Student: The target is a CoA-binding domain-containing protein from Candidatus Pelagibacteraceae.

Target sequence: MNNSLVDDKIKELFVSYRTIAIVGVSADINKASNRIMKFLRNTGYKVFPINPHTDNKIINGEKVYNNLEEIDDHVGIVNVFRPSEETIEIAKQSIKIGANVFWCQLGIHNESAAKLISENKIYYISNKCIKVEYERLFRKI

Starting nanobody: DVQLQESGGGLVQAGGSLRLSCAASGSVSSFKVMGWWRQAPGKEREFVARIYSDGDTRLADSVKGRFTISIDSAENTLALQMNRLKPEDTAVYYCFANFGREYWGQGTQVTVSS

Folding the sequences together gives this model.
């Protein structure tokens, strides 16, 4: 697939899906997951932070969830900041809730998760920062 | 390619019941999730209920115990049984389905008079 078609598809996903669950968000403002959550909220997305390991009940003004199934709203994009070996279980939850995009951040890829996601008609993105892709695709020239 | 059509809306007195139906152009068993959202005048669209392909259901806290969501495979429809209706349930109710992408119905008006 040529890069122009992939870029058009990613643009379409950004326009079509306005709800983003971020799996593995940190309460630490110096962590990439925190900064990227803030970016997405400031851009106008409804963001659902997921972190079952934090004592924080709120991160960047949003209620923290323990898992994807707790989120009442439909989740369009699942953005993953967890190690590649954890992506299979996150993919299974994403399939159950009917997410539309499964987006693994930089350095995160799992071939089995990619296959499972694609077989269930969810668009798989890996090894890409959602903020970098948004800025690249929607910047003024 | 997929069309959703709601029916069963109308005017009902508080404490009454309505049953909403959503007909799908494809098999209702092929969707990963189907559900109902509603939108009252001047408010954002809010979640009401959903049913997953494995039969698990989830309802909004505001409707738990009053509403039931189900799939009728023989009629190829999604249903929402709404009991003990309150004026705050007044809204346009939208059928929703997801299979690779989001599909929304046109909506059906439910009006609950006090």
């Amino acid at each position: 697939m040529n890069n122009s078609l992939v870029d058009d598809k990613i643009k379409e996903l950004f326009v079509s899906y306005r709800t983003i669950a971020i799996v593995g968000v940190s309460a630490d403002i110096n962590k990439a997951s925190n900064r990227i959550m803030k970016f997405l909220r400031n851009t106008g997305y409804k963001v659902f932070p997921i972190n079952p390991h934090t004592d924080n009940k709120i991160i960047n003004g949003e209620k923290v969830y323990n898992n994807l199934e707790e989120i009442d709203d439909h989740v369009g994009i699942v953005n993953v900041f967890r190690p590649s070996e954890e992506t299979i279980e996150i993919a299974k939850q994403s399939i159950k809730i009917g997410a539309n995009v499964f987006w693994c951040q930089l350095g995160i890829h799992n071939e089995s998760a990619a296959k499972l996601i694609s077989e269930n008609k969810i668009y798989y993105i890996s090894n890409k920062c959602i903020k970098v892709e948004y800025e690249r695709l929607f910047r003024k020239i | 390619d997929v069309q959703l059509q709601e029916s069963g809306g109308g005017l009902v007195q508080a404490g009454g019941s309505l049953r909403l139906s959503c007909a799908a152009s494809g098999s209702v068993s092929s969707f990963k999730v189907m559900g109902w959202w509603r939108q009252a005048p001047g408010k954002e669209r809010e979640f009401v209920a959903r049913i997953y392909s494995d039969g698990d259901t989830r309802l909004a806290d505001s409707v738990k115990g009053r509403f039931t969501i189900s799939i009728d495979s023989a009629e190829n429809t999604l249903a929402l049984q709404m009991n003990r209706l309150k004026p705050e349930d007044t809204a346009v109710y939208y059928c929703f389905a997801n299979f690779g992408r989001e599909y929304w119905g046109q909506g059906t008006q439910v009006t609950v008079s006090s």

Tutor: Every structure here is predicted, and every outcome is computed from those structures rather than measured.

Student: The first candidate carries binder substitutions Arg50Leu and Tyr52Arg, numbering each chain sequentially. In CDR2, Arg50 hydrogen-bonds to the backbone of target Ile71, and Tyr52 rests against target Lys96 and Ile97. What happens?

Tutor: It comes out behind in the prediction, so the starting design remains the template. No reliable pose emerges. Leucine cannot make that hydrogen bond, and arginine may repel target Lys96, but their effects cannot be separated.

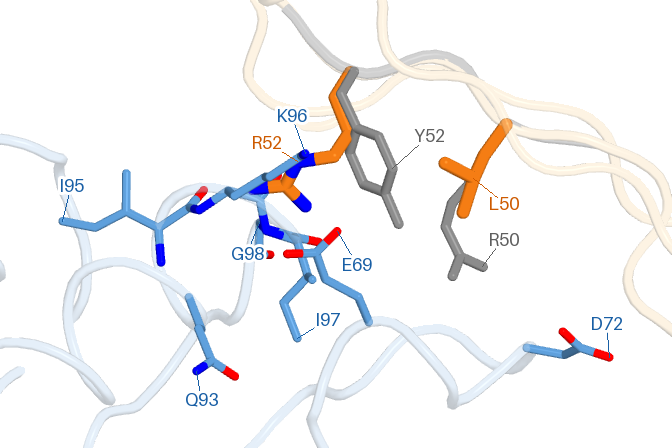
Arg50Leu and Tyr52Arg laid onto the earlier pose near target Asp72, Lys96 and Ile97, with old side chains gray, new ones orange and target residues blue. Dashes in these pictures mark polar contacts in a single prediction; the description keeps to bonds found in a majority of the models.

Student: What about Arg50Lys, Phe96Met and Gly100Thr? Besides Arg50's backbone bond, this involves CDR3, where Phe96 lies against target His74 and Gly100 grazes target Tyr17, Asn100 and Lys121.

Tutor: This candidate comes out ahead and becomes the template. Lys50 and Met96 preserve the old contacts, Thr100 packs against target Lys121, and binder Lys32 gains contact with target Gly98. The added packing may help, though no single substitution can take the credit.

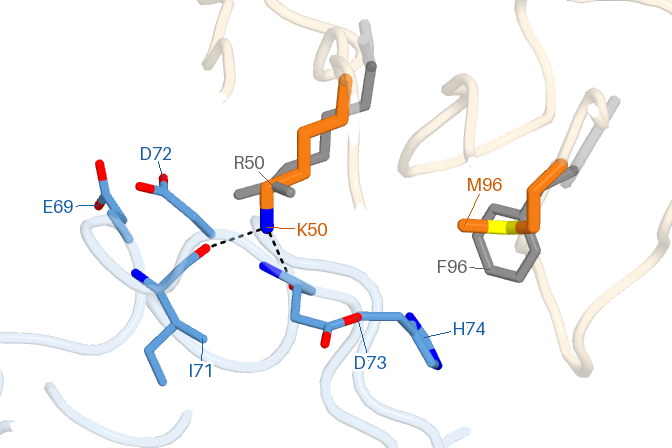
Arg50Lys and Phe96Met with target Ile71, Asp73 and His74.

Student: Next is Phe99Ser. In this template, binder Phe99 has no consistent partner on the target.

Tutor: The prediction puts it ahead, and serine is carried forward. Ser99 only brushes target Asn100, but binder Thr100 gains a backbone hydrogen bond to target Tyr17, while binder Arg58 loses one to the backbone of target Glu69. Removing an idle ring may let CDR3 settle better.

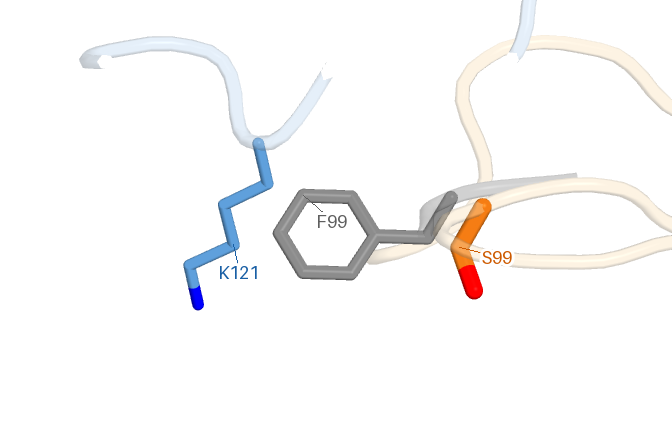
Phe99Ser with target Lys121.

Student: And Val33Ser in CDR1? The valine makes only glancing contact with target His74, Ile97 and Gly98.

Tutor: It falls far behind, with no dependable pose, so valine stays. Such light contacts hardly explain the drop; perhaps valine supports the loop's shape.

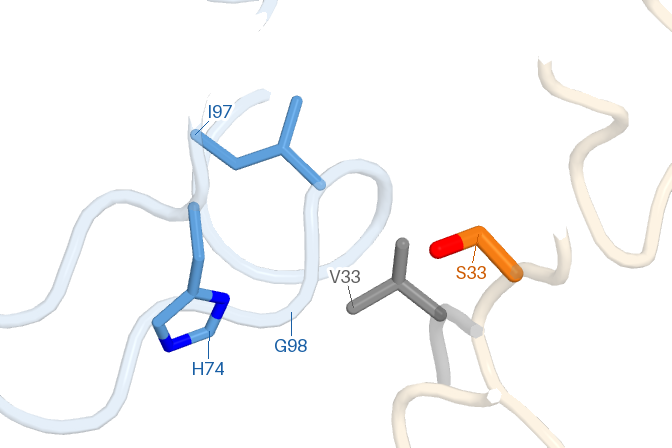
Val33Ser with target His74, Ile97 and Gly98.

Student: Binder Asp54, in CDR2, forms a salt bridge with target Lys96. How does Asp54Leu fare?

Tutor: Far behind the template, which is retained. The binder cannot be placed with confidence. Leucine has no charge to offer the lysine, so losing the bridge is a likely cause.

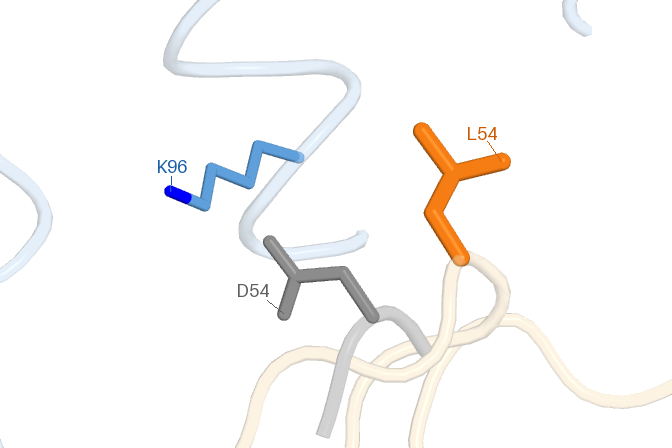
Asp54Leu with target Lys96.

Student: Now Met96Phe with Asn98Thr. Both old residues touch target His74, and Asn98 hydrogen-bonds to target His74, Asn100 and the Gly98 backbone.

Tutor: The pair comes out ahead and joins the template. The restored Phe96 lies against target His74, as binder Trp104 now does too. Thr98 packs against target Gly98 and keeps the bond to Asn100. Aromatic packing around the histidine or threonine's compact, branched shape could be responsible.

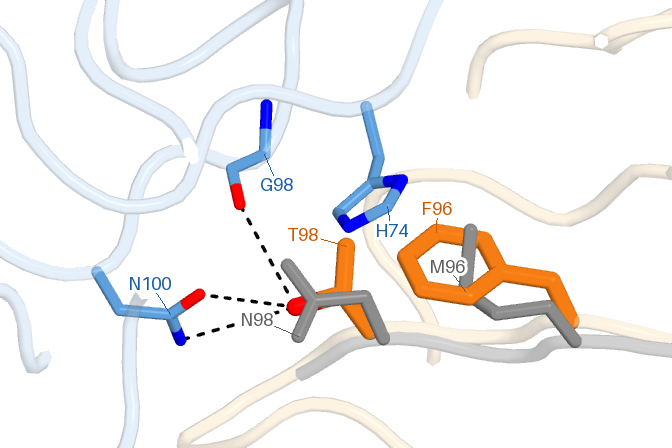
Met96Phe and Asn98Thr with target His74, Gly98 and Asn100.

Student: What does Asp54Pro do? The aspartate still pairs with target Lys96.

Tutor: It lands far behind in the prediction and is dropped. There is no trustworthy pose. Proline may strain the loop, but like leucine it also removes the charge, which again points to the salt bridge.

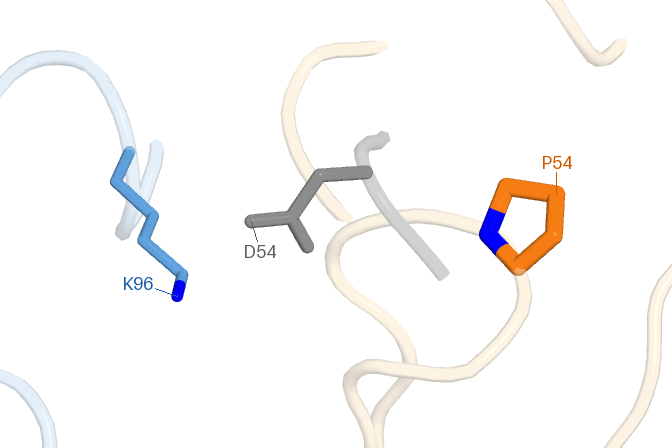
Asp54Pro laid onto the earlier pose beside target Lys96.

Student: In CDR1, Lys32 touches target Gly98 and hydrogen-bonds to the backbone of target Asn120. What about Lys32Gln?

Tutor: That candidate trails by a wide margin, so lysine stays. No convincing pose appears. Glutamine can donate hydrogen bonds, but it is shorter and neutral, suggesting that reach or positive charge matters here.

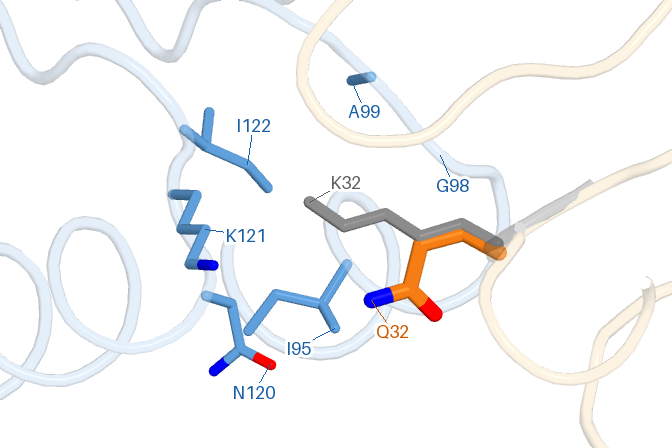
Lys32Gln with target Gly98, Asn120 and Lys121.

Student: And Tyr52Trp? Binder Tyr52 now hydrogen-bonds to the backbone of target Glu69 while lying against the target helix at Lys96 and Ile97.

Tutor: It comes out far behind, leaving the template unchanged. The binder adopts a different pose, with Trp52 against target Arg18. The double ring is probably too large for the original site.

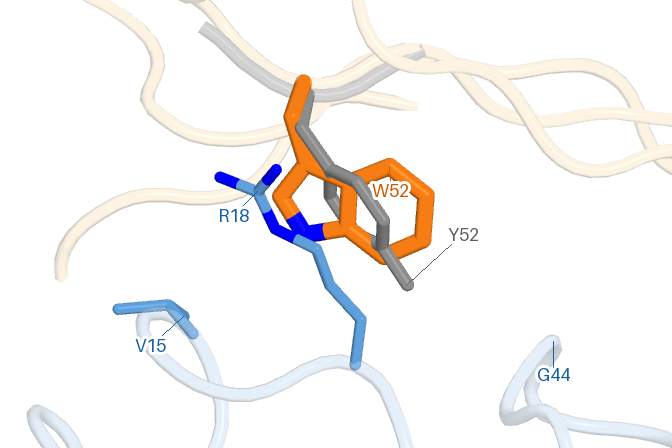
Tyr52Trp with the old binder laid onto the new pose, near target Val15, Arg18 and Gly44.

Student: Next, Tyr52Phe comes with Asp56Lys. Tyr52 has those same contacts, and binder Asp56 touches target Lys96 and forms a salt bridge with it.

Tutor: Together they come out ahead, giving a new template. Phe52 packs against target Glu69, Lys96 and Ile97, so the hydroxyl looks dispensable in this pairing. Lys56 bridges to target Glu69, although it sits near the like charge of target Lys96. The new pairing and packing may outweigh that repulsion, but neither substitution appears alone.

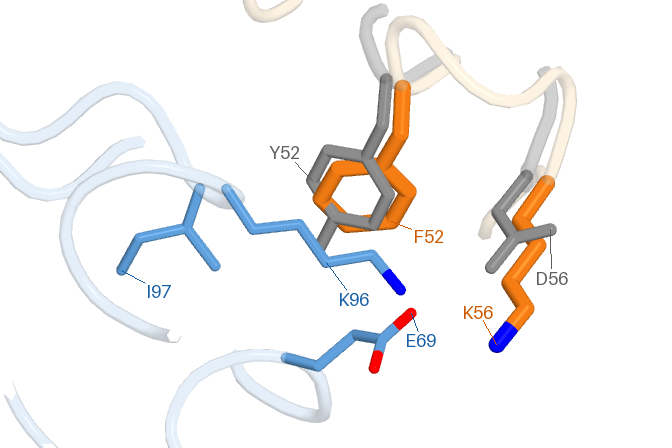
Tyr52Phe and Asp56Lys with target Glu69, Lys96 and Ile97.

Student: How about Val33Ser, Lys50Arg and Thr98Val? Val33 now rests on target Ile97, Lys50 bonds to the target backbone at Ile71 and Asp73, and Thr98 bonds to target Asn100 and the Gly98 backbone.

Tutor: The prediction places this far behind, and none is kept. The pose is uncertain. Val33Ser is already costly alone in an earlier template and might suffice, while valine at 98 also lacks threonine's hydrogen-bonding hydroxyl.

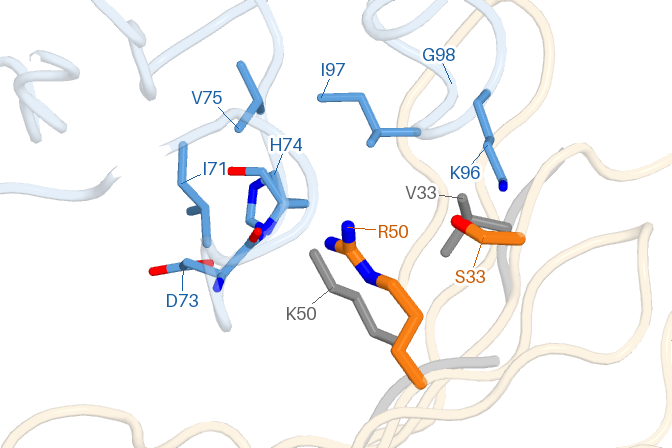
Val33Ser and Lys50Arg with target Ile71, Asp73 and Ile97.

Student: What of Asp54Lys with Arg101Met? Asp54 bridges to target Lys96, whereas Arg101 in CDR3 only skims target Tyr17 and Asn100.

Tutor: They come out far behind, without a credible pose, and the template stands. Lysine would turn attraction to target Lys96 into repulsion. That fits the other replacements of Asp54, though Arg101Met may contribute.

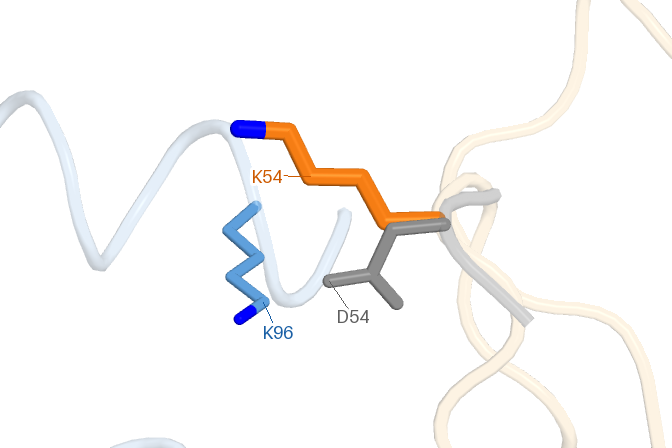
Asp54Lys laid onto the earlier pose beside target Lys96.

Student: Then Phe52His and Ser99Tyr? Phe52 sits against target Glu69, Lys96 and Ile97, and Ser99 now makes a backbone hydrogen bond to target Asn100.

Tutor: This pair falls well behind and is set aside. With no reliable pose, the reasons are tentative: histidine is more polar than phenylalanine and may pack less well, while tyrosine returns bulk to position 99.

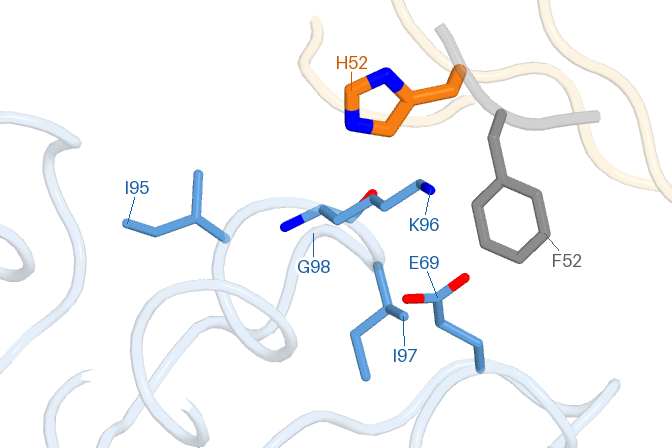
Phe52His with target Glu69, Lys96 and Ile97.

Student: Another candidate combines Phe52Trp, Arg58Lys and Ser99Leu. Phe52 and Ser99 have the contacts just described. In CDR2, Arg58 touches target Glu70, bonds to its backbone and forms a salt bridge with target Asp72.

Tutor: The template stays far ahead and is kept. The candidate has no well-defined pose. Tryptophan may again crowd position 52, lysine offers fewer hydrogen bonds than arginine, and leucine enlarges position 99. Their shares are unknown.

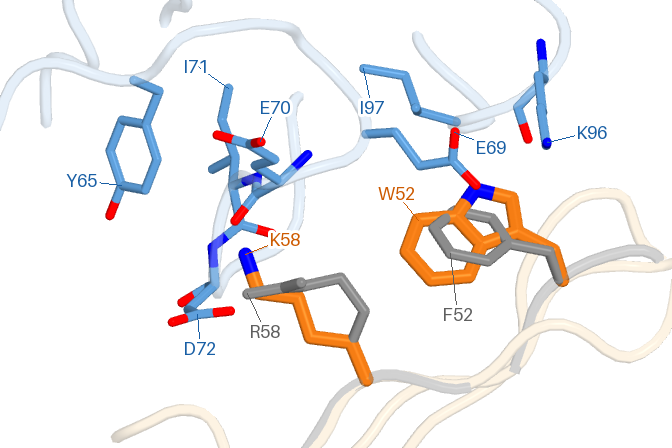
Phe52Trp and Arg58Lys laid onto the earlier pose near target Glu70, Asp72, Lys96 and Ile97.

Student: And Ser99Ile with Glu102Leu? Ser99 has its backbone bond, while Glu102 in CDR3 leans on target Tyr17 and hydrogen-bonds to target His74.

Tutor: It comes out far behind, so neither is adopted. Ile99 finds no stable contact, and Leu102 touches target His74 without the hydrogen bond. Binder Lys32 loses its bond to target Asn120, and framework Trp37 loses its bond to target Asp73 and its packing against His74. These hydrophobic replacements may shift the wider interface.

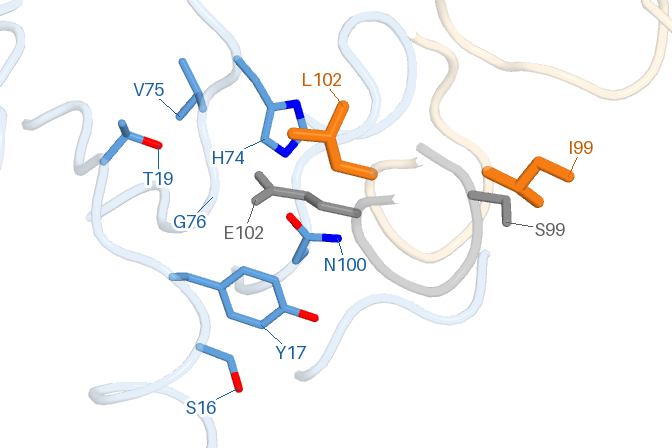
Ser99Ile and Glu102Leu with target Tyr17, His74 and Asn100.

Student: Which design is best overall?

Tutor: The template carrying Arg50Lys, Tyr52Phe, Asp56Lys, Asn98Thr, Phe99Ser and Gly100Thr. It comes out far ahead of the start in the prediction, with moderate confidence in its interface.

Final sequence: DVQLQESGGGLVQAGGSLRLSCAASGSVSSFKVMGWWRQAPGKEREFVAKIFSDGKTRLADSVKGRFTISIDSAENTLALQMNRLKPEDTAVYYCFATSTREYWGQGTQVTVSS

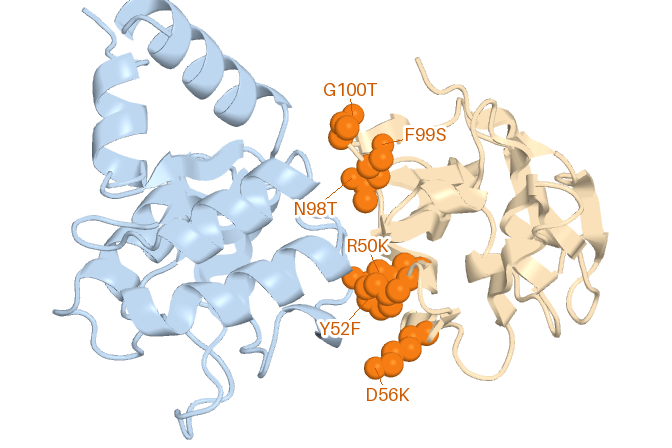
The final complex, with the target pale blue, the binder pale orange and side chains that differ from the start as orange spheres.

Student: So what does this target want from a binder?

Tutor: The predictions favor positive side chains along the target's acidic stretch from Glu69 to Asp73: binder Lys56 and Arg58 form salt bridges, and Lys50 bonds to the backbone. At target Lys96 and Ile97, they favor binder Asp54's negative charge, a single aromatic ring at 52 and a small hydrophobic residue, Val33.

Binder Trp37, Phe47, Phe96 and Trp104 provide aromatic packing along target Asp72 to His74. Small polar residues at binder positions 98 to 100 hydrogen-bond to target Asn100, while binder Lys32 reaches target Asn120 and binder Glu102 engages target Tyr17 and His74.

The predictions argue against removing binder Asp54's charge, and against glutamine at 32, serine at 33 or tryptophan at 52. Bulk at 99 also looks unfavorable, although only Phe99Ser tests that position alone.